Side-chain changes in a minibinder designed against dienelactone hydrolase

The target was a dienelactone hydrolase from Enterobacteriaceae, or possibly one domain of it. Its binding site comprised a largely nonpolar, glycine-rich strand and the helices and loops around it. The starting design, a 68-residue minibinder, met this site with its first helix and second strand. All structures and binding effects described here were computed, and none was measured in the laboratory.

Target sequence: MKHIQIRNSDMAWHIAANIQFPPNFDESKQYPAIISVHPFGSCKEQTSGNIYGKALAEKGYVVLAYDASFQGESGGEPRWIEDPTQRVEDISRVIDYAVTLPYVDAERIGVLGVCGGGWLCH

Starting binder sequence: SFEKMLNDFLEIFSMLAKEMGVDEEEVEKIKEEIKKAARNGFAQFKLEKPDGGYLYLEIYFYGPPLNN

Co-folded model of the target and the binder:
Amino acid sequence: MKHIQIRNSDMAWHIAANIQFPPNFDESKQYPAIISVHPFGSCKEQTSGNIYGKALAEKGYVVLAYDASFQGESGGEPRWIEDPTQRVEDISRVIDYAVTLPYVDAERIGVLGVCGGGWLCH
Amino acid sequence: SFEKMLNDFLEIFSMLAKEMGVDEEEVEKIKEEIKKAARNGFAQFKLEKPDGGYLYLEIYFYGPPLNN
Repeated sequence: MKHIQIRNSDMAWHIAANIQFPPNFDESKQYPAIISVHPFGSCKEQTSGNIYGKALAEKGYVVLAYDASFQGESGGEPRWIEDPTQRVEDISRVIDYAVTLPYVDAERIGVLGVCGGGWLCH
Repeated sequence: SFEKMLNDFLEIFSMLAKEMGVDEEEVEKIKEEIKKAARNGFAQFKLEKPDGGYLYLEIYFYGPPLNN
């Protein structure tokens, strides 16, 4: 797992992200990518998202998981607010970063958010 | 493609649900319902179990950007 901070000239603050790599990762190859998004709303199941992210990495995806603006290790003030417009911008900025990676196939990028209730959300 | 990504997710879902003791016939029904709900790269799904437990799955798929 690789920890990164995403910030280009269009961003007022950084987005903290992790990259999970498929087994036998080869930097000279191109892989499909999944942007793992924390679902909008009250879901707290980062563990469920991490479980699916790890399983997808094992199926050959490069998985980028990130903290939304105002949350976790990502920037932005005020803290811990939900802003739907900014969430759309965050997704766009993470995709912009992902397509700069030489090992990511820009034509095969998906976005996935998963919230598991009861059994996965302890 | 979106279809391959969806199928890869459904395989993972099936494996995890079976490990948690969900009946195989119910797992296959849920997979078919998720496929029916998937439209233009989006799927939302909520499930309540008969024994009083529950599972919320909200799945947002964006297909790869179109190559223009």

Trial 1. The starting design received G53→R and L57→I in its second strand and Y62→H in the following loop. The old residues only grazed the target: G53 at W119, L57 at V114, and Y62 at I109 and G110. Predicted affinity rose, and the variant became the running best. R53 packed against target G118 and W119, while I57 remained in light contact. H62 lay against target I95 and I109 and formed a backbone hydrogen bond with I109. Firmer contact at both ends of the strand may explain the gain, although no change was isolated.

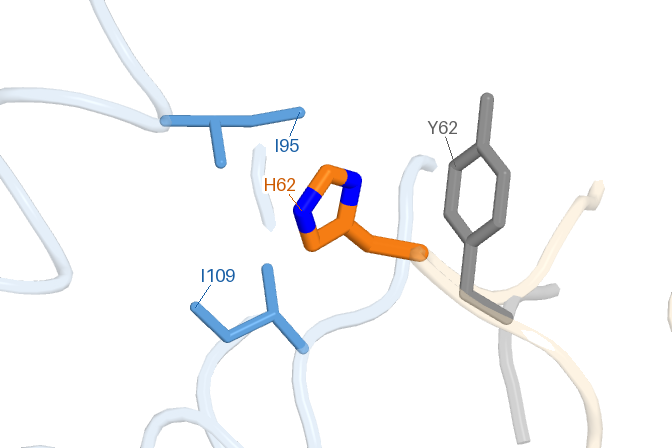
Y62→H near target I95 and I109, with the old binder laid onto the new pose; in close-ups, old side chains are gray, new ones orange and target residues blue. The close-ups each come from a single predicted structure, whose polar contacts are dashed; the text follows the consensus of the predictions, so the two can differ.

Trial 2. F9→M altered a first-helix residue that had packed against target Y52, L112 and V114. According to the model, it greatly enhanced binding, and it was carried forward. M9 kept target L112 and exchanged the other partners for I34 and G110, while binder F2 and M5 gained contact with target R108. A flexible, nonpolar chain probably fitted this hydrophobic surface better than a rigid ring, letting the helix settle differently.

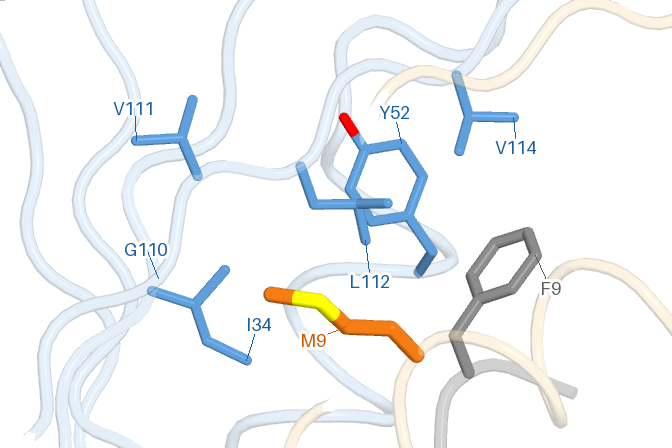
F9→M with target I34, Y52, G110, L112 and V114.

Trial 3. Y56→E, I59→M and F61→Y were combined in the second strand. Y56 had packed against target P39 and C115, I59 against L112, and F61 against G110. The predicted affinity trailed far behind that of the running best. E56 kept its backbone hydrogen bond to target C115 but lost the packing, and M59 made only glancing contacts. Y61 moved to target R108 and hydrogen-bonded to the E107 backbone. The new bond apparently could not offset weaker nonpolar packing.

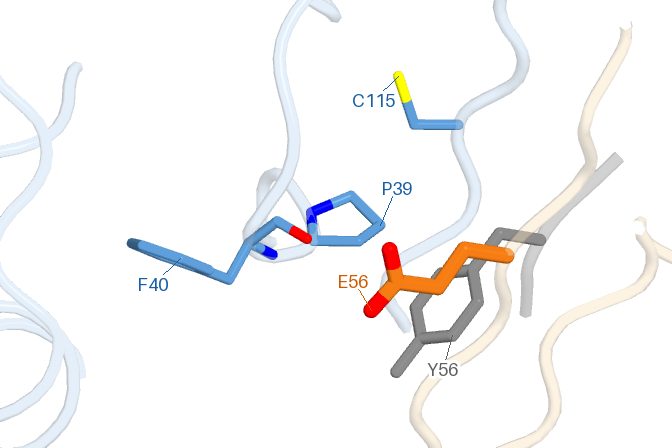
Y56→E with target P39, F40 and C115.

Trial 4. D8→E lengthened an acidic helix residue that lay against target K59 and Y61 and hydrogen-bonded to the latter. Predicted affinity stayed about level, and the running best was unchanged. E8 made the same contacts, suggesting that the position had room for a carboxylate on either length of chain.

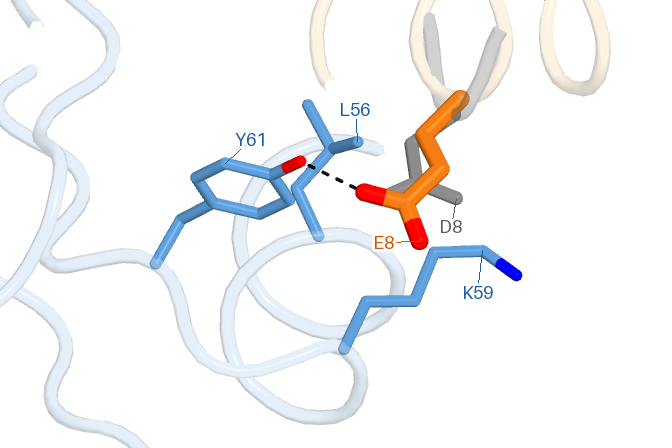
D8→E with target L56, K59 and Y61.

Trial 5. G52→E and I59→Q in the strand accompanied P64→K in the loop. G52 had brushed target G117, I59 had packed against L112, and P64 against E107. The model indicated greatly diminished binding. The variant could not be placed reliably, so its contacts were unknown. A polar amide facing the target leucine was one plausible cost, but replacing glycine and proline could also have disturbed the backbone.

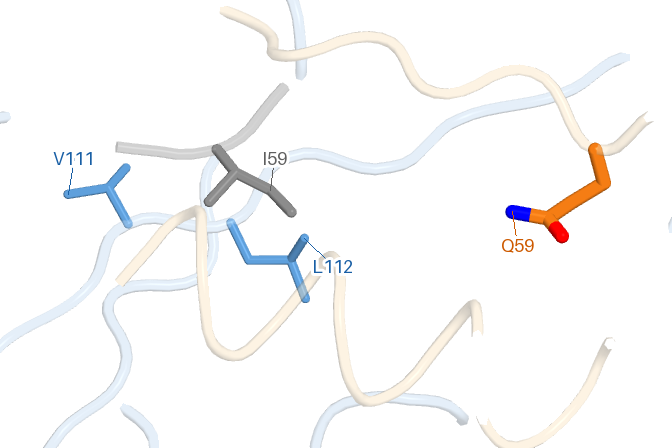
I59→Q near target V111 and L112, with the variant laid onto the earlier design's pose.

Trial 6. The helix change E19→M was paired with L55→F and I59→L in the strand. E19 had no stable contact, whereas L55 packed against target W119 and I59 against L112. The computed affinity fell short of the running best. M19 remained unengaged, L59 kept its partner, and F55 packed against target V114 instead of W119. Binder E58 also lost its packing on target G113. Altered side-chain shapes may have unsettled the strand, though the contacts gave no clear explanation.

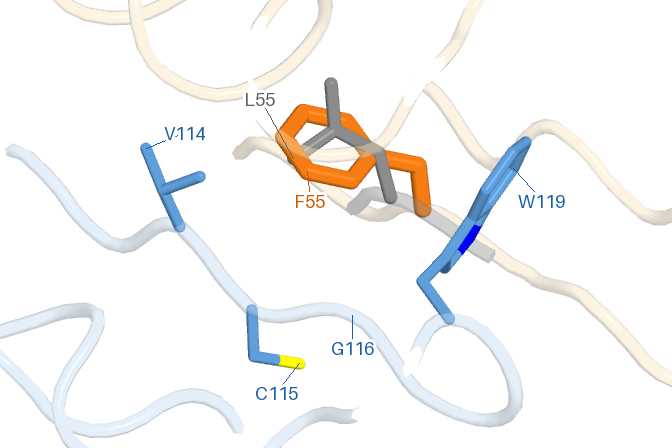
L55→F with target V114, C115, G116 and W119.

Trial 7. L55→A, Y56→E and F61→W replaced strand residues that had packed against the target at W119, at P39 and C115, and at G110, respectively. Predicted affinity went down. A55 and W61 made only faint contacts, although E56 touched target P39, hydrogen-bonded to S42 and kept the backbone bond to C115. Binder Y60 gained a hydrogen bond to target R87. The added polar bonds seemingly did not compensate for the lost packing.

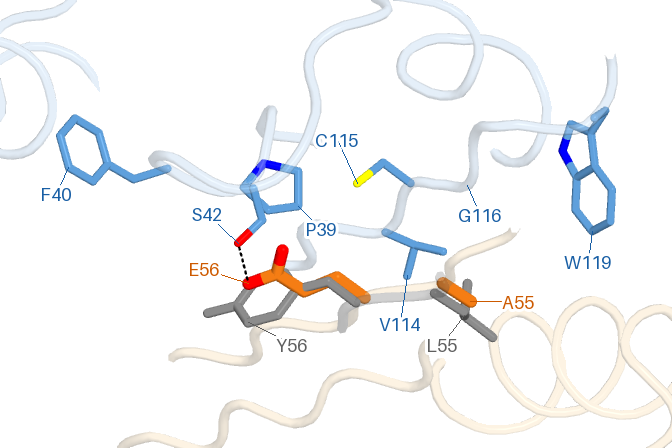
Y56→E and L55→A with target P39, S42, C115, G116 and W119.

Trial 8. F2→R, D8→Q and M9→H all fell in the first helix. F2 had rested on target R108, D8 on K59 and Y61, and M9 on I34, G110 and L112. By the model's estimate, binding was much weakened. No dependable binding arrangement emerged. Possible causes included repulsion between the new arginine and target R108, loss of the charge beside target K59, and a polar ring on a hydrophobic patch.

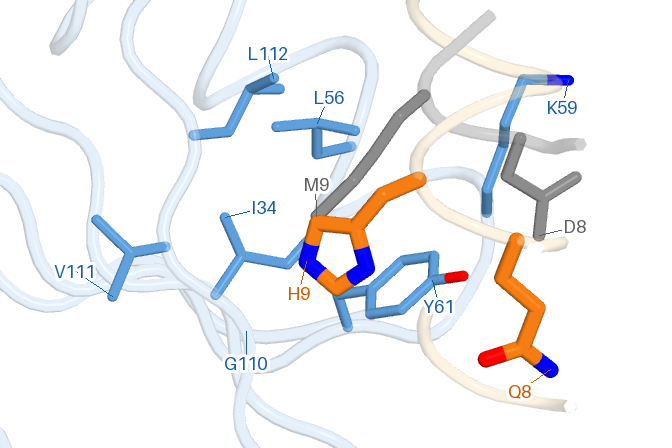
M9→H and D8→Q with target I34, K59, Y61, G110 and L112.

Trial 9. M5→F, I57→V and H62→D spanned the helix, strand and loop. M5 had contacted target I34, Y61, R108 and I109, I57 had contacted L112 and V114, and H62 had lain against I95 and I109. The expected affinity was far below that of the running best. The position of this variant on the target was uncertain. A bulkier ring, a shorter strand side chain or a charge beside two isoleucines could each have contributed.

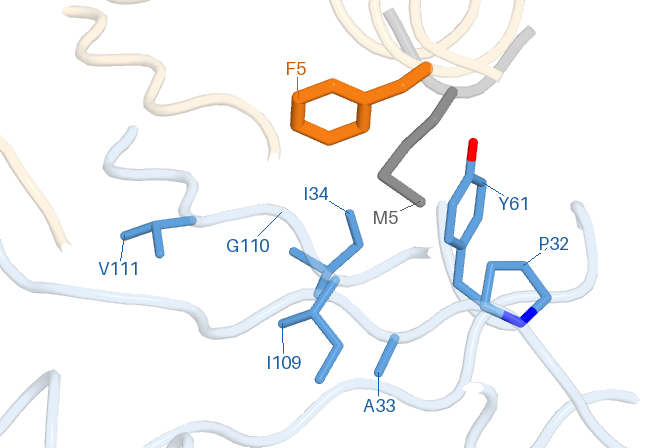
M5→F with target P32, I34, Y61, I109 and G110.

Trial 10. F61→W alone enlarged the strand residue that lay on target G110. Predicted affinity dropped. W61 packed against target I109 instead. Glycine leaves a flat patch of exposed backbone, which phenylalanine probably covered more snugly than the larger indole could. This change may therefore have accounted for part of the loss in trial 7.

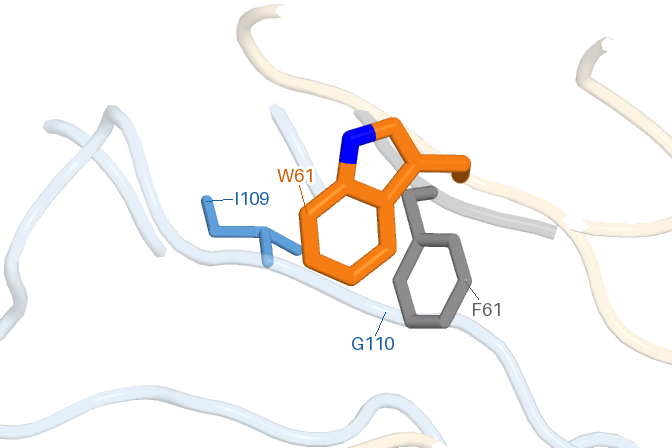
F61→W with target I109 and G110.

Trial 11. F2→L replaced the ring near the start of the helix that rested on target R108. The model suggested essentially no effect on binding, and F2 was retained. L2 packed against the same arginine, with some rearrangement of the contacts of binder M5 and M9. An aliphatic side chain appeared to serve here as well as an aromatic one.

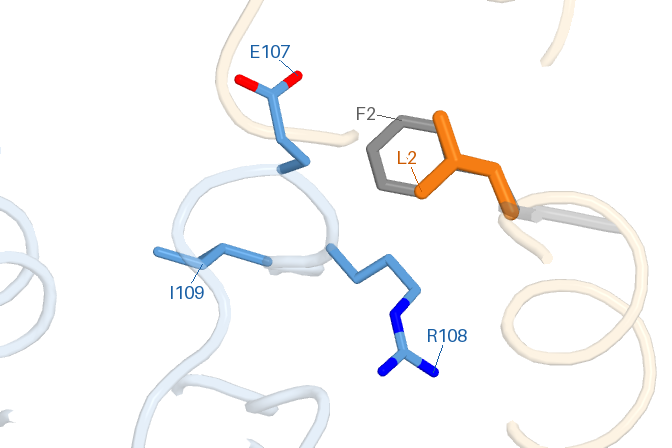
F2→L with target E107, R108 and I109.

Trial 12. Y54→D, Y56→F and E58→P altered strand residues whose backbones hydrogen-bonded to target G117, C115 and G113, respectively. Y54 also packed along target C115 to G117, Y56 touched P39, and E58 formed a salt bridge with R87. The predicted affinity lagged far behind the running best. The binder shifted, D54 and F56 had no lasting contacts, and all three backbone bonds disappeared. Proline lacks an amide hydrogen and was a likely disruptor of strand pairing, although its effect was not isolated.

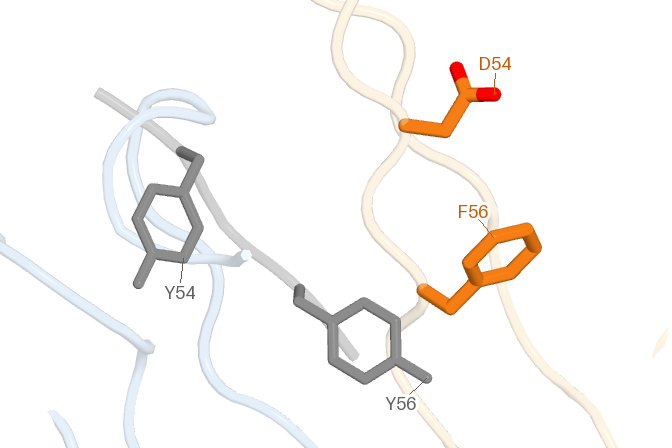
Y54→D and Y56→F, with the old binder laid onto the new pose and no target residues drawn.

Trial 13. D8→N removed the charge from the helix residue beside target K59 and Y61. Predicted affinity declined. N8 kept both contacts and the hydrogen bond to the tyrosine, so the contacts alone did not explain the loss. Since glutamate had been tolerated, attraction between a negative charge and the target lysine probably mattered.

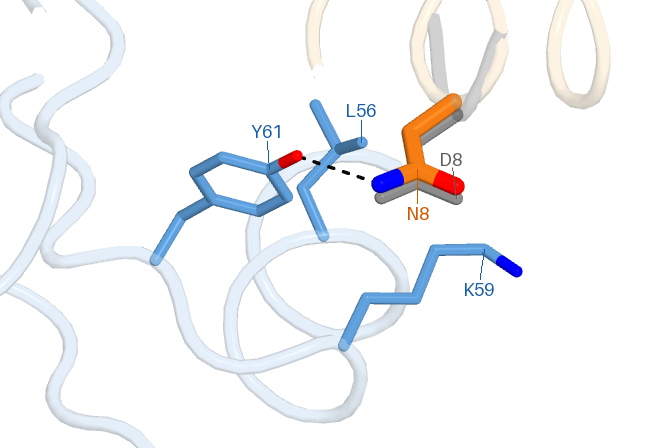
D8→N with target L56, K59 and Y61.

Trial 14. S1→A at the N-terminus was combined with L16→Y in the helix and I57→M in the strand. S1 had no stable contact, L16 grazed target V114 and W119, and I57 packed against L112 and V114. The model pointed to diminished binding. A1 brushed target R108 and Y16 packed against V114, W119 and L120, but M57 kept only L112. The loss of a β-branched residue, which favors strand conformations, may have outweighed the added helix contacts.

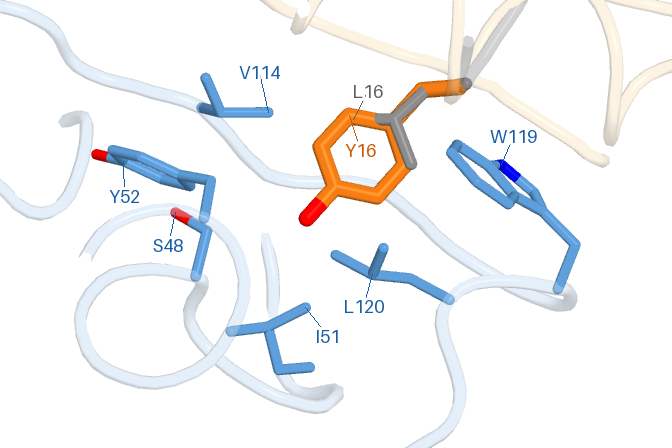
L16→Y with target I51, Y52, V114, W119 and L120.

Trial 15. E19→D in the helix accompanied R53→K and L55→Q in the strand. E19 was unengaged, R53 packed against target G118 and W119, and L55 against W119. The computed affinity was much lower than that of the running best. Neither D19 nor K53 held a contact, while Q55 lay against target V114 and hydrogen-bonded to the C115 backbone. Both strand positions had let go of the target tryptophan, which plausibly loosened this end of the interface.

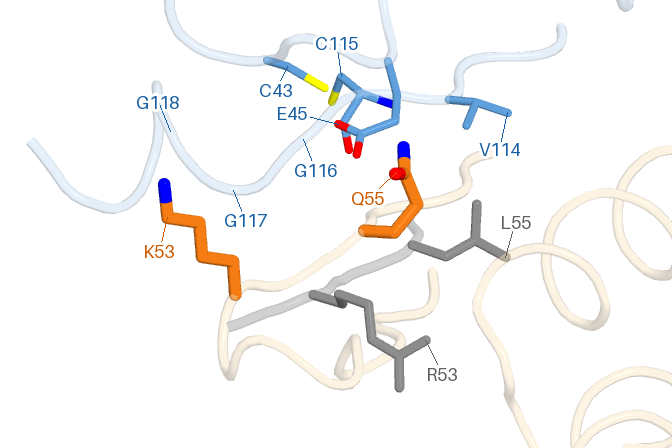
L55→Q and R53→K with target V114, C115, G116, G117 and G118.

Trial 16. K35→R in the second helix was combined with Y54→W and E58→I in the strand. K35 had no stable contact, Y54 lay along target C115 to G117, and E58 packed against G113 and formed the salt bridge with R87. Predicted affinity increased, and the variant became the running best. R35 stayed unengaged, W54 additionally reached target F40, and I58 gave up the salt bridge but packed against V37 as well as G113. Both strand residues kept their backbone bonds. Broader nonpolar packing probably produced the gain, though the individual contributions were not separated.

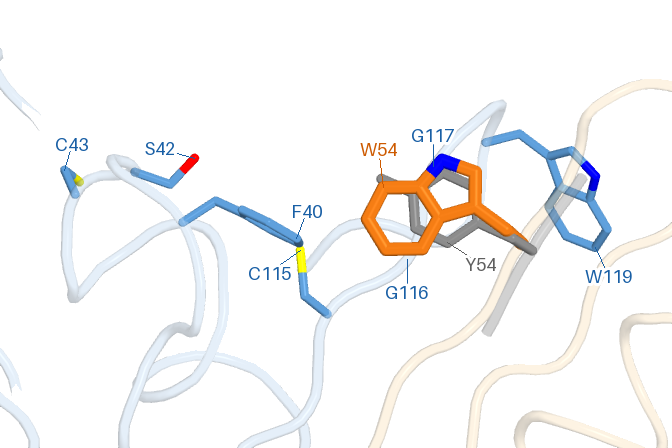
Y54→W with target F40, C115, G116 and G117.

The best design overall was that of trial 16, which carried F9→M, K35→R, G53→R, Y54→W, L57→I, E58→I and Y62→H. Its interface was modelled with confidence, and its predicted binding was far better than that of the starting design.

Final binder sequence: SFEKMLNDMLEIFSMLAKEMGVDEEEVEKIKEEIRKAARNGFAQFKLEKPDGRWLYIIIYFHGPPLNN

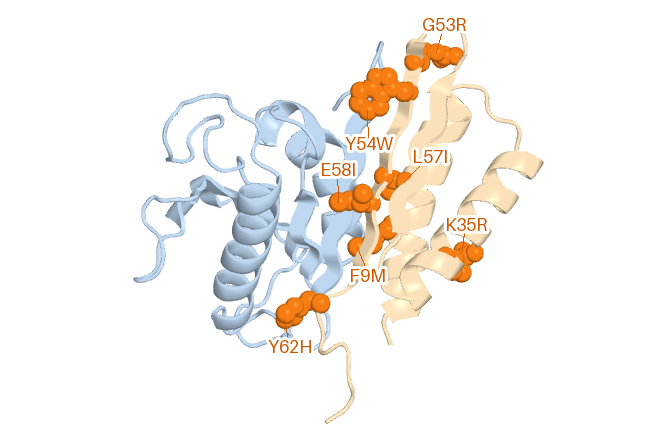
The final complex, with the target pale blue, the binder pale orange and the side chains that differ from the start as orange spheres.

The predictions favored a binder that paired its strand with the target's, through backbone hydrogen bonds from binder positions 54, 56, 58, 60 and 62 to target G117, C115, G113, V111 and I109, respectively. The preferred side chains were aromatic at 54 and 56, isoleucine at 57 to 59, and histidine at 62, with arginine at 53 and leucine at 55 near target W119. Most of these preferences came from combined changes and were therefore tentative.

Single changes gave firmer evidence. The predictions favored methionine over phenylalanine at binder position 9, an acidic residue at 8 beside target K59, and phenylalanine over tryptophan at 61, while position 2 accepted phenylalanine or leucine. Binder M5 and I12 supplied further hydrophobic packing, and E11 formed a salt bridge with target K59. The predictions argued against a neutral amide at position 8 and, less directly, against proline in the pairing strand or polar replacements for the nonpolar residues facing the target.